Biochemist: What is the target, and where does our 64-residue minibinder sit on it? Here are the sequences.

Target: MTLLKRYVLRLFISLKYITANVVDRNNGRIVATASTVEHSIKNTLECGRSCNAKSATVVGEVLAMRLKVEGLEQGQGRGIHVDMEKEVEKKGFKNRTKIWAIVNALKNNGVKIILDEDNANTSRPDFR

Starting binder: SELKRRIKRLIERVKRKAERTKNPDKREDYMIFIQILYLLLESEVSPKLKLDAVEQIKEEVDND

Folding the sequences together gives this model.
């Protein structure tokens, strides 16, 4: 059960910075990270345009590269889980596009992302 | 699937804006938005999450 969600993506987004972490839930360790506060990423971004869709995309691309170096881009077959409702709910204004940009960049760069969904039963109400 | 039609229409609208804009920073953002909209079409996340992303992209595109 808990083995299905071993690797999880956690995002920290503000007006000034974007940080994306992949956490191994078995031991609580961050196995890969990327952030706009790093000089290498700052230098890739054009001047004055912090925390936009491009910034989020670059963070995702760098995180994907670091996951590949660690051999974890597939989450050892389990994928890397993202609770999209939780991440979107934490940031209620203009940060939602950034969340999607990070996910898009990870998927485009070969990372196995599993998006959590609340209504796997779609339009049928199967709640009790 | 009204939502799929809205997403497809927004993709075409954003594509046209990307082709017409003279601002390369805006064009880059528009291309990212198009990729996100295609991701939403293929995604299994809730319609509520998809609508939320669509509305925010519309605001970003319309308020530039």
């Amino acid at each position: 059960m808990t083995l299905l969600k071993r690797y999880v993506l956690r995002l920290f987004i503000s007006l000034k910075y974007i940080t994306a972490n992949v956490v191994d839930r078995n031991n609580g360790r961050i196995v890969a990270t990327a952030s706009t506060v790093e000089h290498s990423i700052k230098n890739t971004l054009e001047c004055g345009r912090s925390c936009n869709a491009k910034s989020a995309t670059v963070v995702g691309e760098v995180l994907a590269m670091r996951l590949k170096v660690e051999g974890l881009e597939q989450g050892q077959g389990r994928g890397i889980h993202v609770d999209m409702e939780k991440e979107v709910e934490k940031k209620g204004f203009k940060n939602r596009t950034k969340i999607w940009a990070i996910v898009n960049a990870l998927k485009n760069n070969g990372v196995k992302i599993i998006l959590d969904e609340d209504n796997a039963n779609t339009s049928r109400p199967d709640f009790r | 699937s009204e939502l799929k039609r809205r997403i497809k229409r927004l993709i075409e609208r954003v594509k046209r804006k990307a082709e017409r804009t003279k601002n390369p920073d805006k064009r880059e953002d528009y291309m990212i938005f198009i990729q996100i909209l295609y991701l939403l079409l293929e995604s299994e996340v809730s319609p509520k999450l998809k609508l939320d992303a669509v509305e925010q992209i519309k605001e970003e595109v319309d308020n530039d």

Structural biologist: It is 50S ribosomal protein L18 from Pentapetalae. The binder's second and third helices meet a largely helical site around the target's Trp100, which also includes Lys54, Arg96 and an acidic loop. Every structure and binding outcome here is a prediction, with no measurement behind it. Each mutant is built on the best design so far, the baseline.

Biochemist: Where does Ile57 to Gln stand against the starting baseline?

Structural biologist: Behind it in predicted binding. This third-helix isoleucine only grazes the target's Thr97, and the mutant has no reliable placement, so contacts explain little.

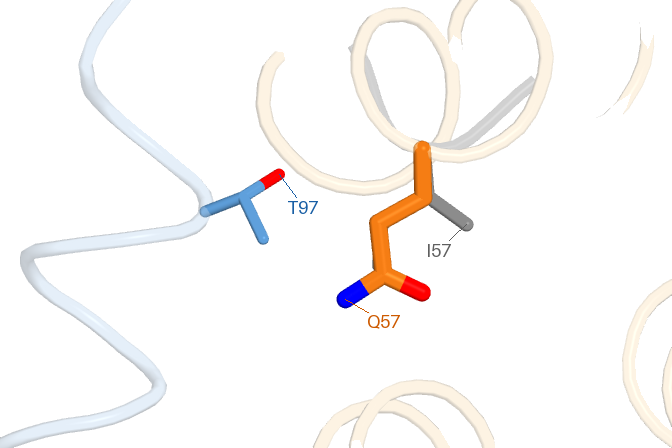
Ile57 to Gln near Thr97, with the old side chain gray, the new one orange and target residues blue. These views use one predicted model apiece and draw its polar contacts as dashes; only those that persist from model to model count as bonds in the text.

Biochemist: Following Leu49 to Asp and Asp52 to Lys, how does binding compare?

Structural biologist: It is predicted to be far worse, with no dependable pose. Leu49 rests against the target's Met84, Glu85 and Val88, while Asp52 forms a salt bridge with its Arg96. Both mutations could bring like charges together, but their effects aren't separated.

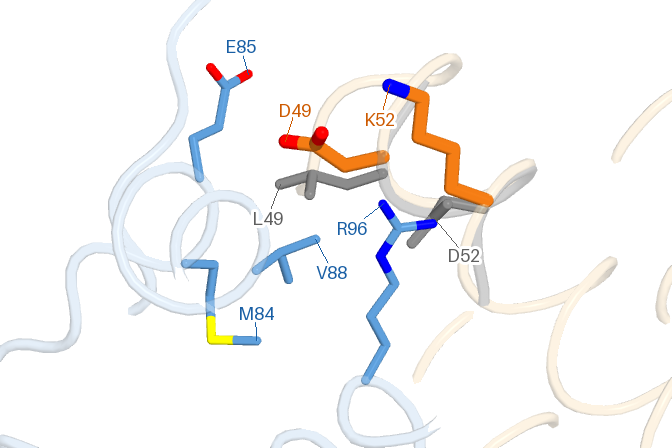
Leu49 to Asp and Asp52 to Lys, overlaid on the baseline pose beside target Met84, Glu85, Val88 and Arg96.

Biochemist: True or false: Asp52 to Val alone would outperform the baseline.

Structural biologist: False, it is expected to underperform badly, and its placement is uncertain. Valine cannot pair with the target's Arg96, which suggests that salt bridge matters.

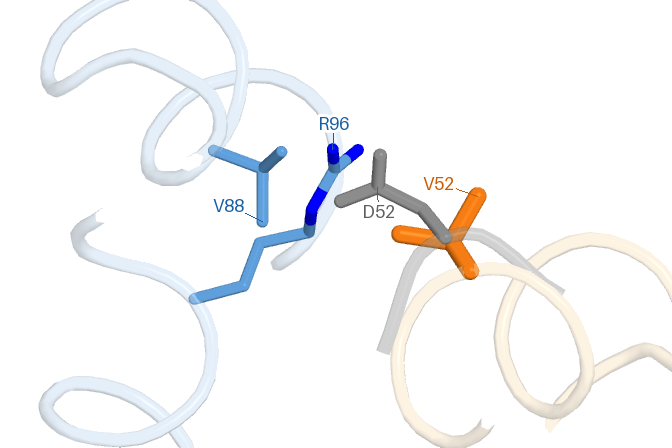
Asp52 to Val, with target Val88 and Arg96.

Biochemist: Where does Glu44 to Gly rank?

Structural biologist: Far ahead in predicted binding, and it becomes the baseline. This loop glutamate sits near the target's Glu117, whereas glycine just brushes Glu117 and Asp118. Relief of charge repulsion probably outweighs the packing lost elsewhere by the binder's Phe33 and Gln56.

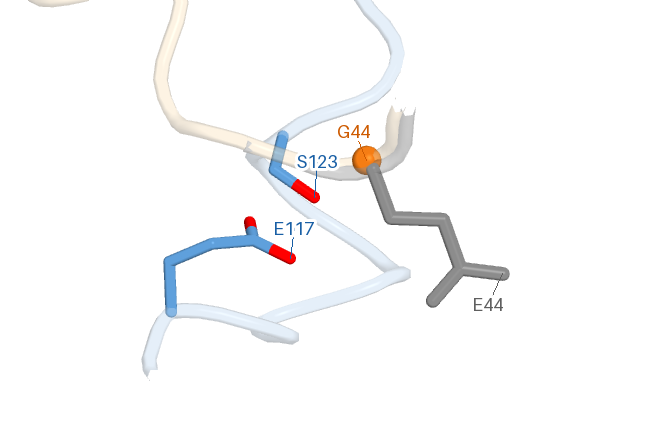
Glu44 to Gly, with target Glu117 and Ser123.

Biochemist: How does the binder fare after Met31 to Glu?

Structural biologist: It is predicted to bind better, so Glu31 stays. Neither residue makes steady target contact from this second-helix position. The binder's Gly44 gains a backbone hydrogen bond with target Asp118, though the link to the mutation is unclear.

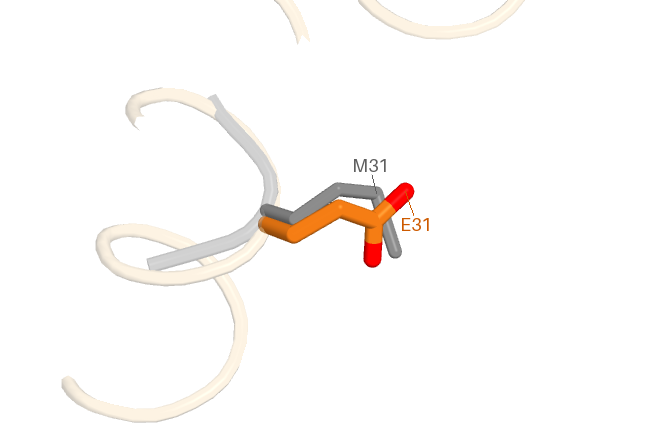
Met31 to Glu, with no target residue close enough to draw.

Biochemist: Would Leu49 to His beat that baseline?

Structural biologist: No, modelled binding is far worse. Histidine keeps the target's Met84 but trades Glu85 and Val88 for Glu117, and the binder's Gly44 loses its hydrogen bond. A polar ring seems a poor substitute for leucine on this partly greasy patch.

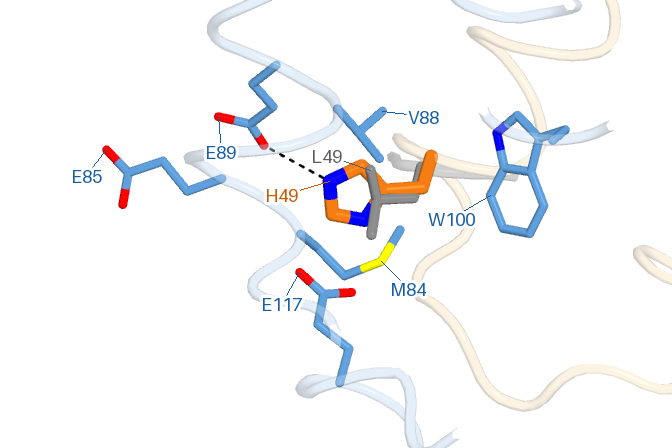
Leu49 to His, with target residues including Met84, Glu85, Val88 and Glu117.

Biochemist: Where does Ile32 to Gln with Gln56 to Glu stand?

Structural biologist: Far behind in the predictions, without a convincing pose. In the baseline, Ile32 lies against target Ala53 and Lys54, while Gln56 hydrogen-bonds to the target's Phe93 backbone and touches Thr97. This mutant alone can't tell us which change costs more.

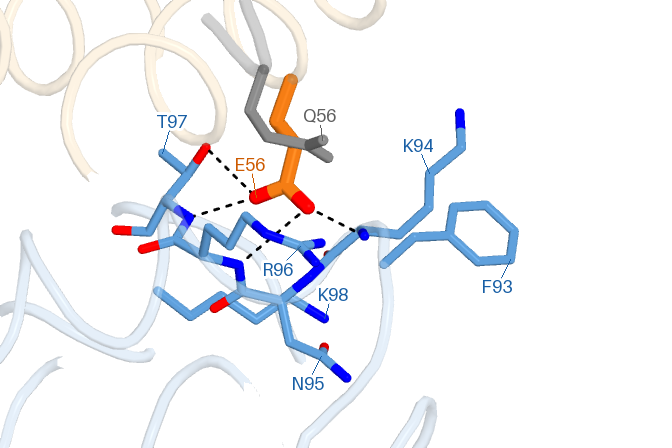
Gln56 to Glu, one of the paired mutations, with target Phe93 through Lys98.

Biochemist: And following Pro47 to Glu with Gln56 to Glu?

Structural biologist: Predicted binding improves, and both carry forward. Glu47 gives up proline's faint contact with target Asp118. Glu56 nestles against the target's Lys94 and Arg96, hydrogen-bonding to the backbone of Asn95, Arg96 and Thr97 and to Thr97's side chain. A carboxylate suits the exposed amides at a helix's start, though neither mutation is isolated. This also points to Ile32 to Gln as the previous mutant's likely problem.

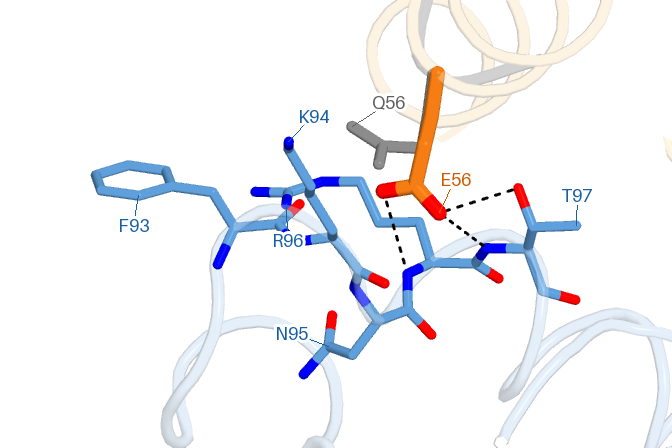
Gln56 to Glu, with target Phe93 through Thr97.

Biochemist: True or false: Leu39 to Ile would outperform this baseline.

Structural biologist: False, it is predicted to fall far short, with no clear docking position. Leu39 reaches from the second helix to the target's Trp100, Asn104 and Lys107. Isoleucine branches closer to the backbone, which may spoil that fit.

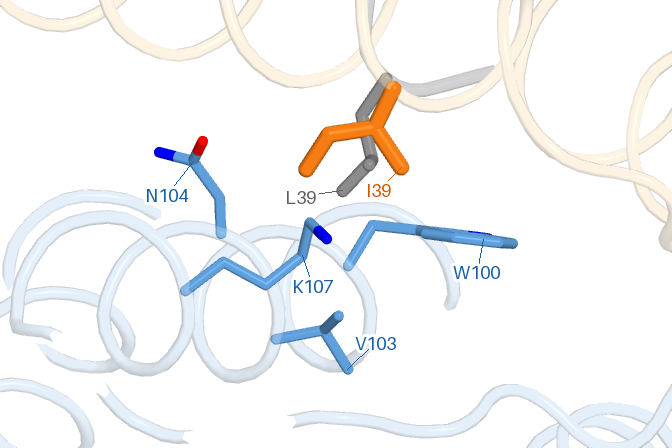
Leu39 to Ile, with target Trp100, Val103, Asn104 and Lys107.

Biochemist: Where does Glu28 to Trp land?

Structural biologist: Behind the baseline in computed binding. Tryptophan still leans on the target's Lys54 but loses glutamate's salt bridge. The binder's Asp25 picks up a bridge to that lysine, apparently without making up the difference.

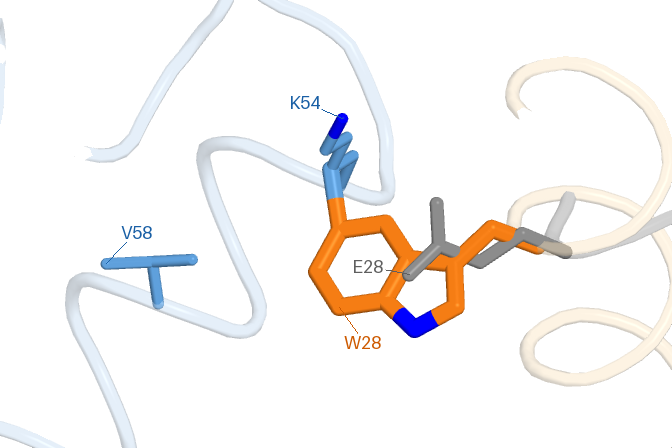
Glu28 to Trp, with target Lys54 and Val58.

Biochemist: After Phe33 to Ile, how does binding compare?

Structural biologist: It is predicted to be comparable, and Phe33 stays. Isoleucine loses the ring's contacts with target Ala53 and Thr97. Meanwhile the binder's Glu56 gains a salt bridge to target Arg96, and its Glu60 a hydrogen bond to Thr97, perhaps compensating.

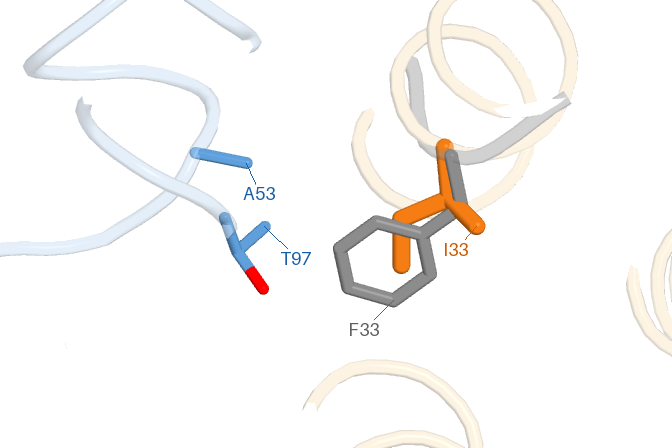
Phe33 to Ile, with target Ala53 and Thr97.

Biochemist: Would Ile36 to Val outperform the baseline?

Structural biologist: No, it is expected to underperform. Both residues contact the target's Trp100 and Ala101, but valine, one carbon smaller, probably fills the space less well.

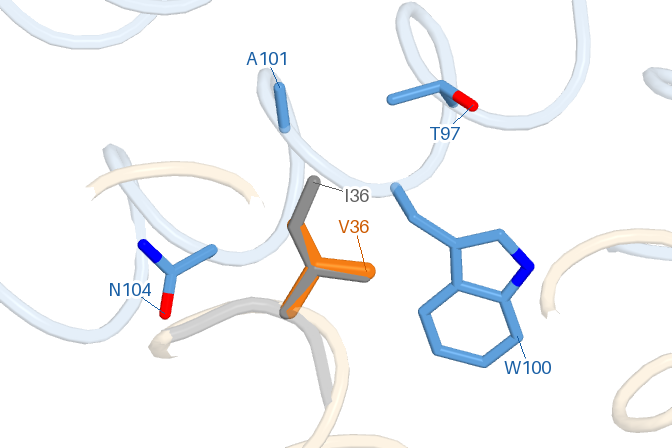
Ile36 to Val, with target Thr97, Trp100, Ala101 and Asn104.

Biochemist: Where does Ser46 to Thr stand?

Structural biologist: Level in predicted binding, so it isn't kept. This loop serine skims the target's Glu85 and Asp118, and threonine skims only Asp118. Little seems to depend on the difference.

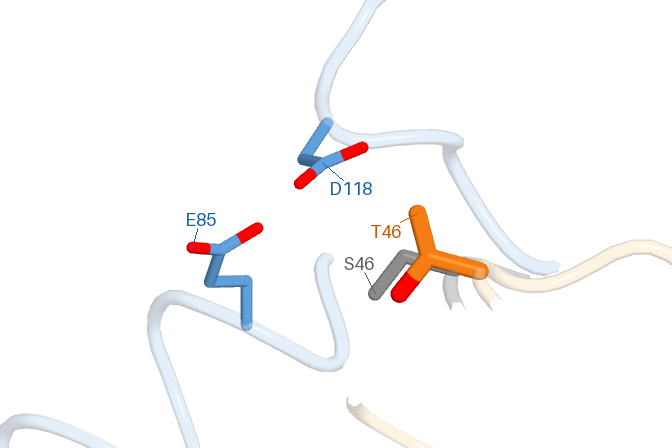
Ser46 to Thr, with target Glu85 and Asp118.

Biochemist: Following Ile36 to Glu, how does the binder compare?

Structural biologist: It is predicted to bind far worse and cannot be placed reliably. Putting a charge where isoleucine meets the target's Trp100 and Ala101 is probably costly, since a carboxylate prefers water.

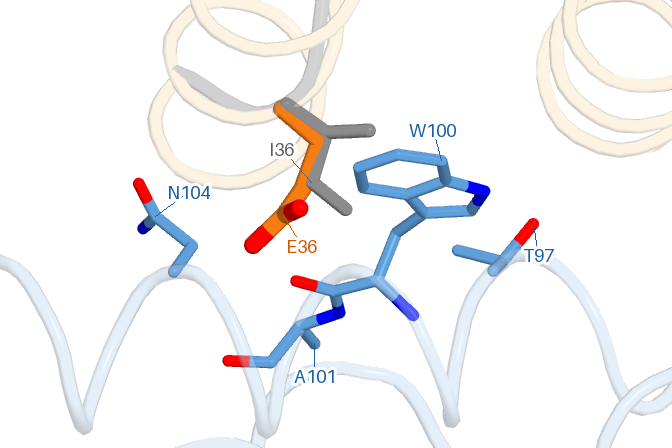
Ile36 to Glu, overlaid on the baseline pose beside target Thr97, Trp100, Ala101 and Asn104.

Biochemist: True or false: Ile32 to Val with Leu40 to Pro would beat the baseline.

Structural biologist: False, computed binding is far worse and the pose uncertain. Valine may weaken Ile32's contact with target Ala53 and Lys54. Proline may distort the second helix where Leu40 meets target Trp100. Either could be responsible.

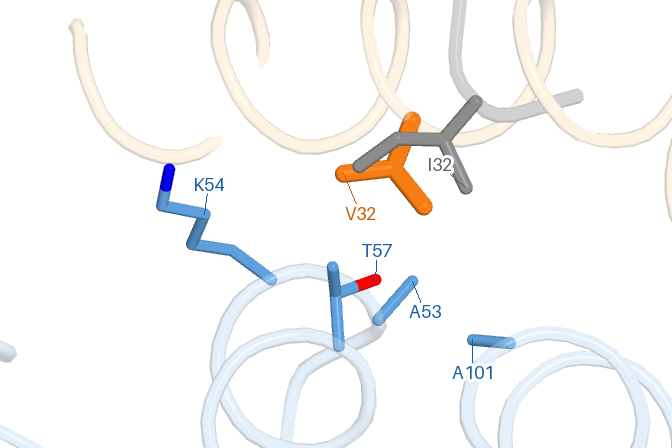
Ile32 to Val, one of the paired mutations, with target Ala53, Lys54, Thr57 and Ala101.

Biochemist: Where does Asp52 to Glu rank?

Structural biologist: Level with the baseline in the predictions, and Asp52 stays. Glutamate preserves both the packing and the salt bridge with target Arg96. Set beside valine, that suggests charge matters more than exact length.

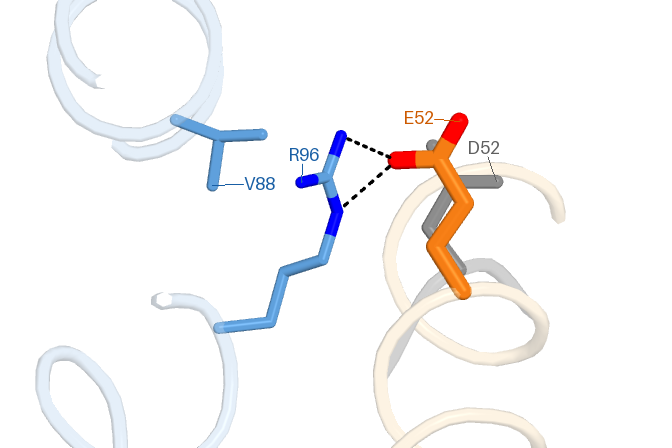
Asp52 to Glu, with target Val88 and Arg96.

Biochemist: How does binding compare after Gln35 to Thr?

Structural biologist: It is modelled as far worse, with no trustworthy pose. Gln35 hydrogen-bonds to the target's Asn104 and Asn108. Threonine is polar too, but probably too short to reach both.

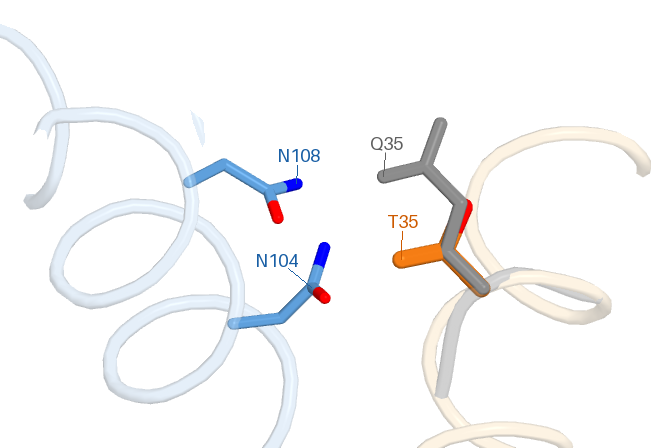
Gln35 to Thr, overlaid on the baseline pose beside target Asn104 and Asn108.

Biochemist: Would Leu40 to Phe outperform the baseline?

Structural biologist: No, it is expected to do far worse. Phenylalanine still meets the target's Trp100, but the binder's Glu28 and Leu49 lose packing against target Lys54 and Val88, respectively. The larger ring may shift the interface, at a cost that new polar contacts elsewhere don't repay.

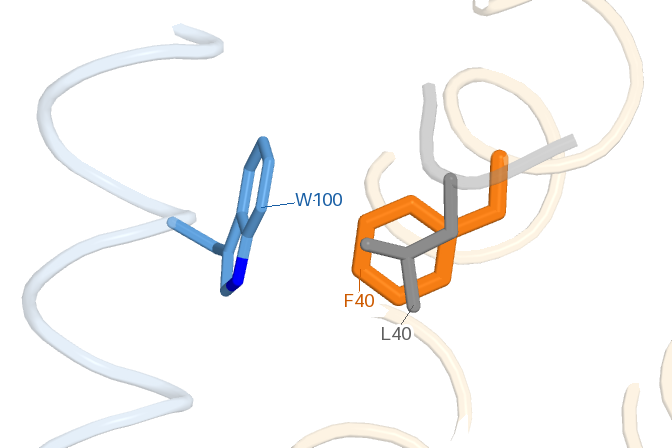
Leu40 to Phe, with target Trp100.

Biochemist: Where does Glu60 to His stand?

Structural biologist: Level in predicted binding, leaving the baseline unchanged. Either side chain only grazes the target's Thr97. The binder's Glu56 and Ile57 gain packing against that threonine, without evident benefit.

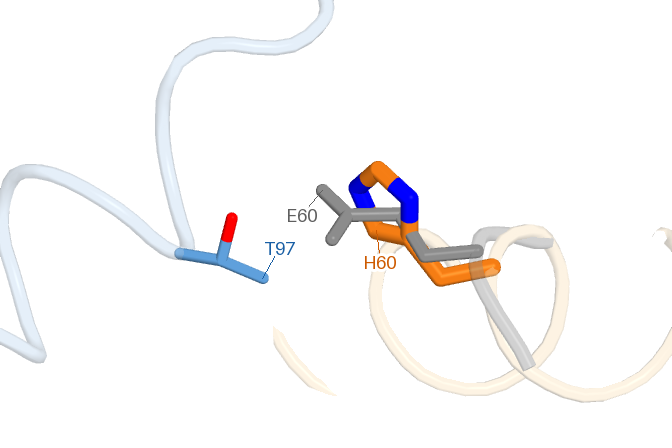
Glu60 to His, with target Thr97.

Biochemist: Which design ranks best overall?

Structural biologist: The one combining Met31 to Glu, Glu44 to Gly, Pro47 to Glu and Gln56 to Glu. Its predicted binding is far better than the starting binder's, and its interface is confidently modelled.

Its sequence is: SELKRRIKRLIERVKRKAERTKNPDKREDYEIFIQILYLLLESGVSEKLKLDAVEEIKEEVDND

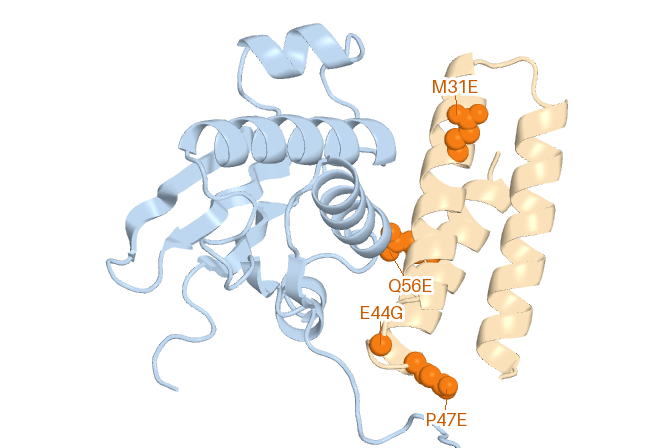
The final complex, with the target pale blue, the binder pale orange and side chains that differ from the start as orange spheres.

Biochemist: So what does this target want from a binder?

Structural biologist: The predictions favor closely fitted aliphatic side chains around the target's Trp100, namely the binder's Ile36, Leu39 and Leu40, with Ile32 and Leu49 covering other hydrophobic contacts. They also favor acids at binder positions 28 and 52 for target Lys54 and Arg96, and glutamine at 35 for the two asparagines. Glutamate at 56 probably suits the target backbone around Arg96, and glycine at 44 suits its acidic loop. Glutamate at 31 helps for unclear reasons, while positions 33, 46 and 60 tolerate the substitutions tried.

They argue against an acid at binder position 44, a charged or smaller residue at 36, histidine at 49, a short side chain at 35, and losing the acid at 28 or 52. Around the target's Trp100, even swapping one hydrophobic residue for another lowers predicted binding, so shape appears to matter as well as greasiness.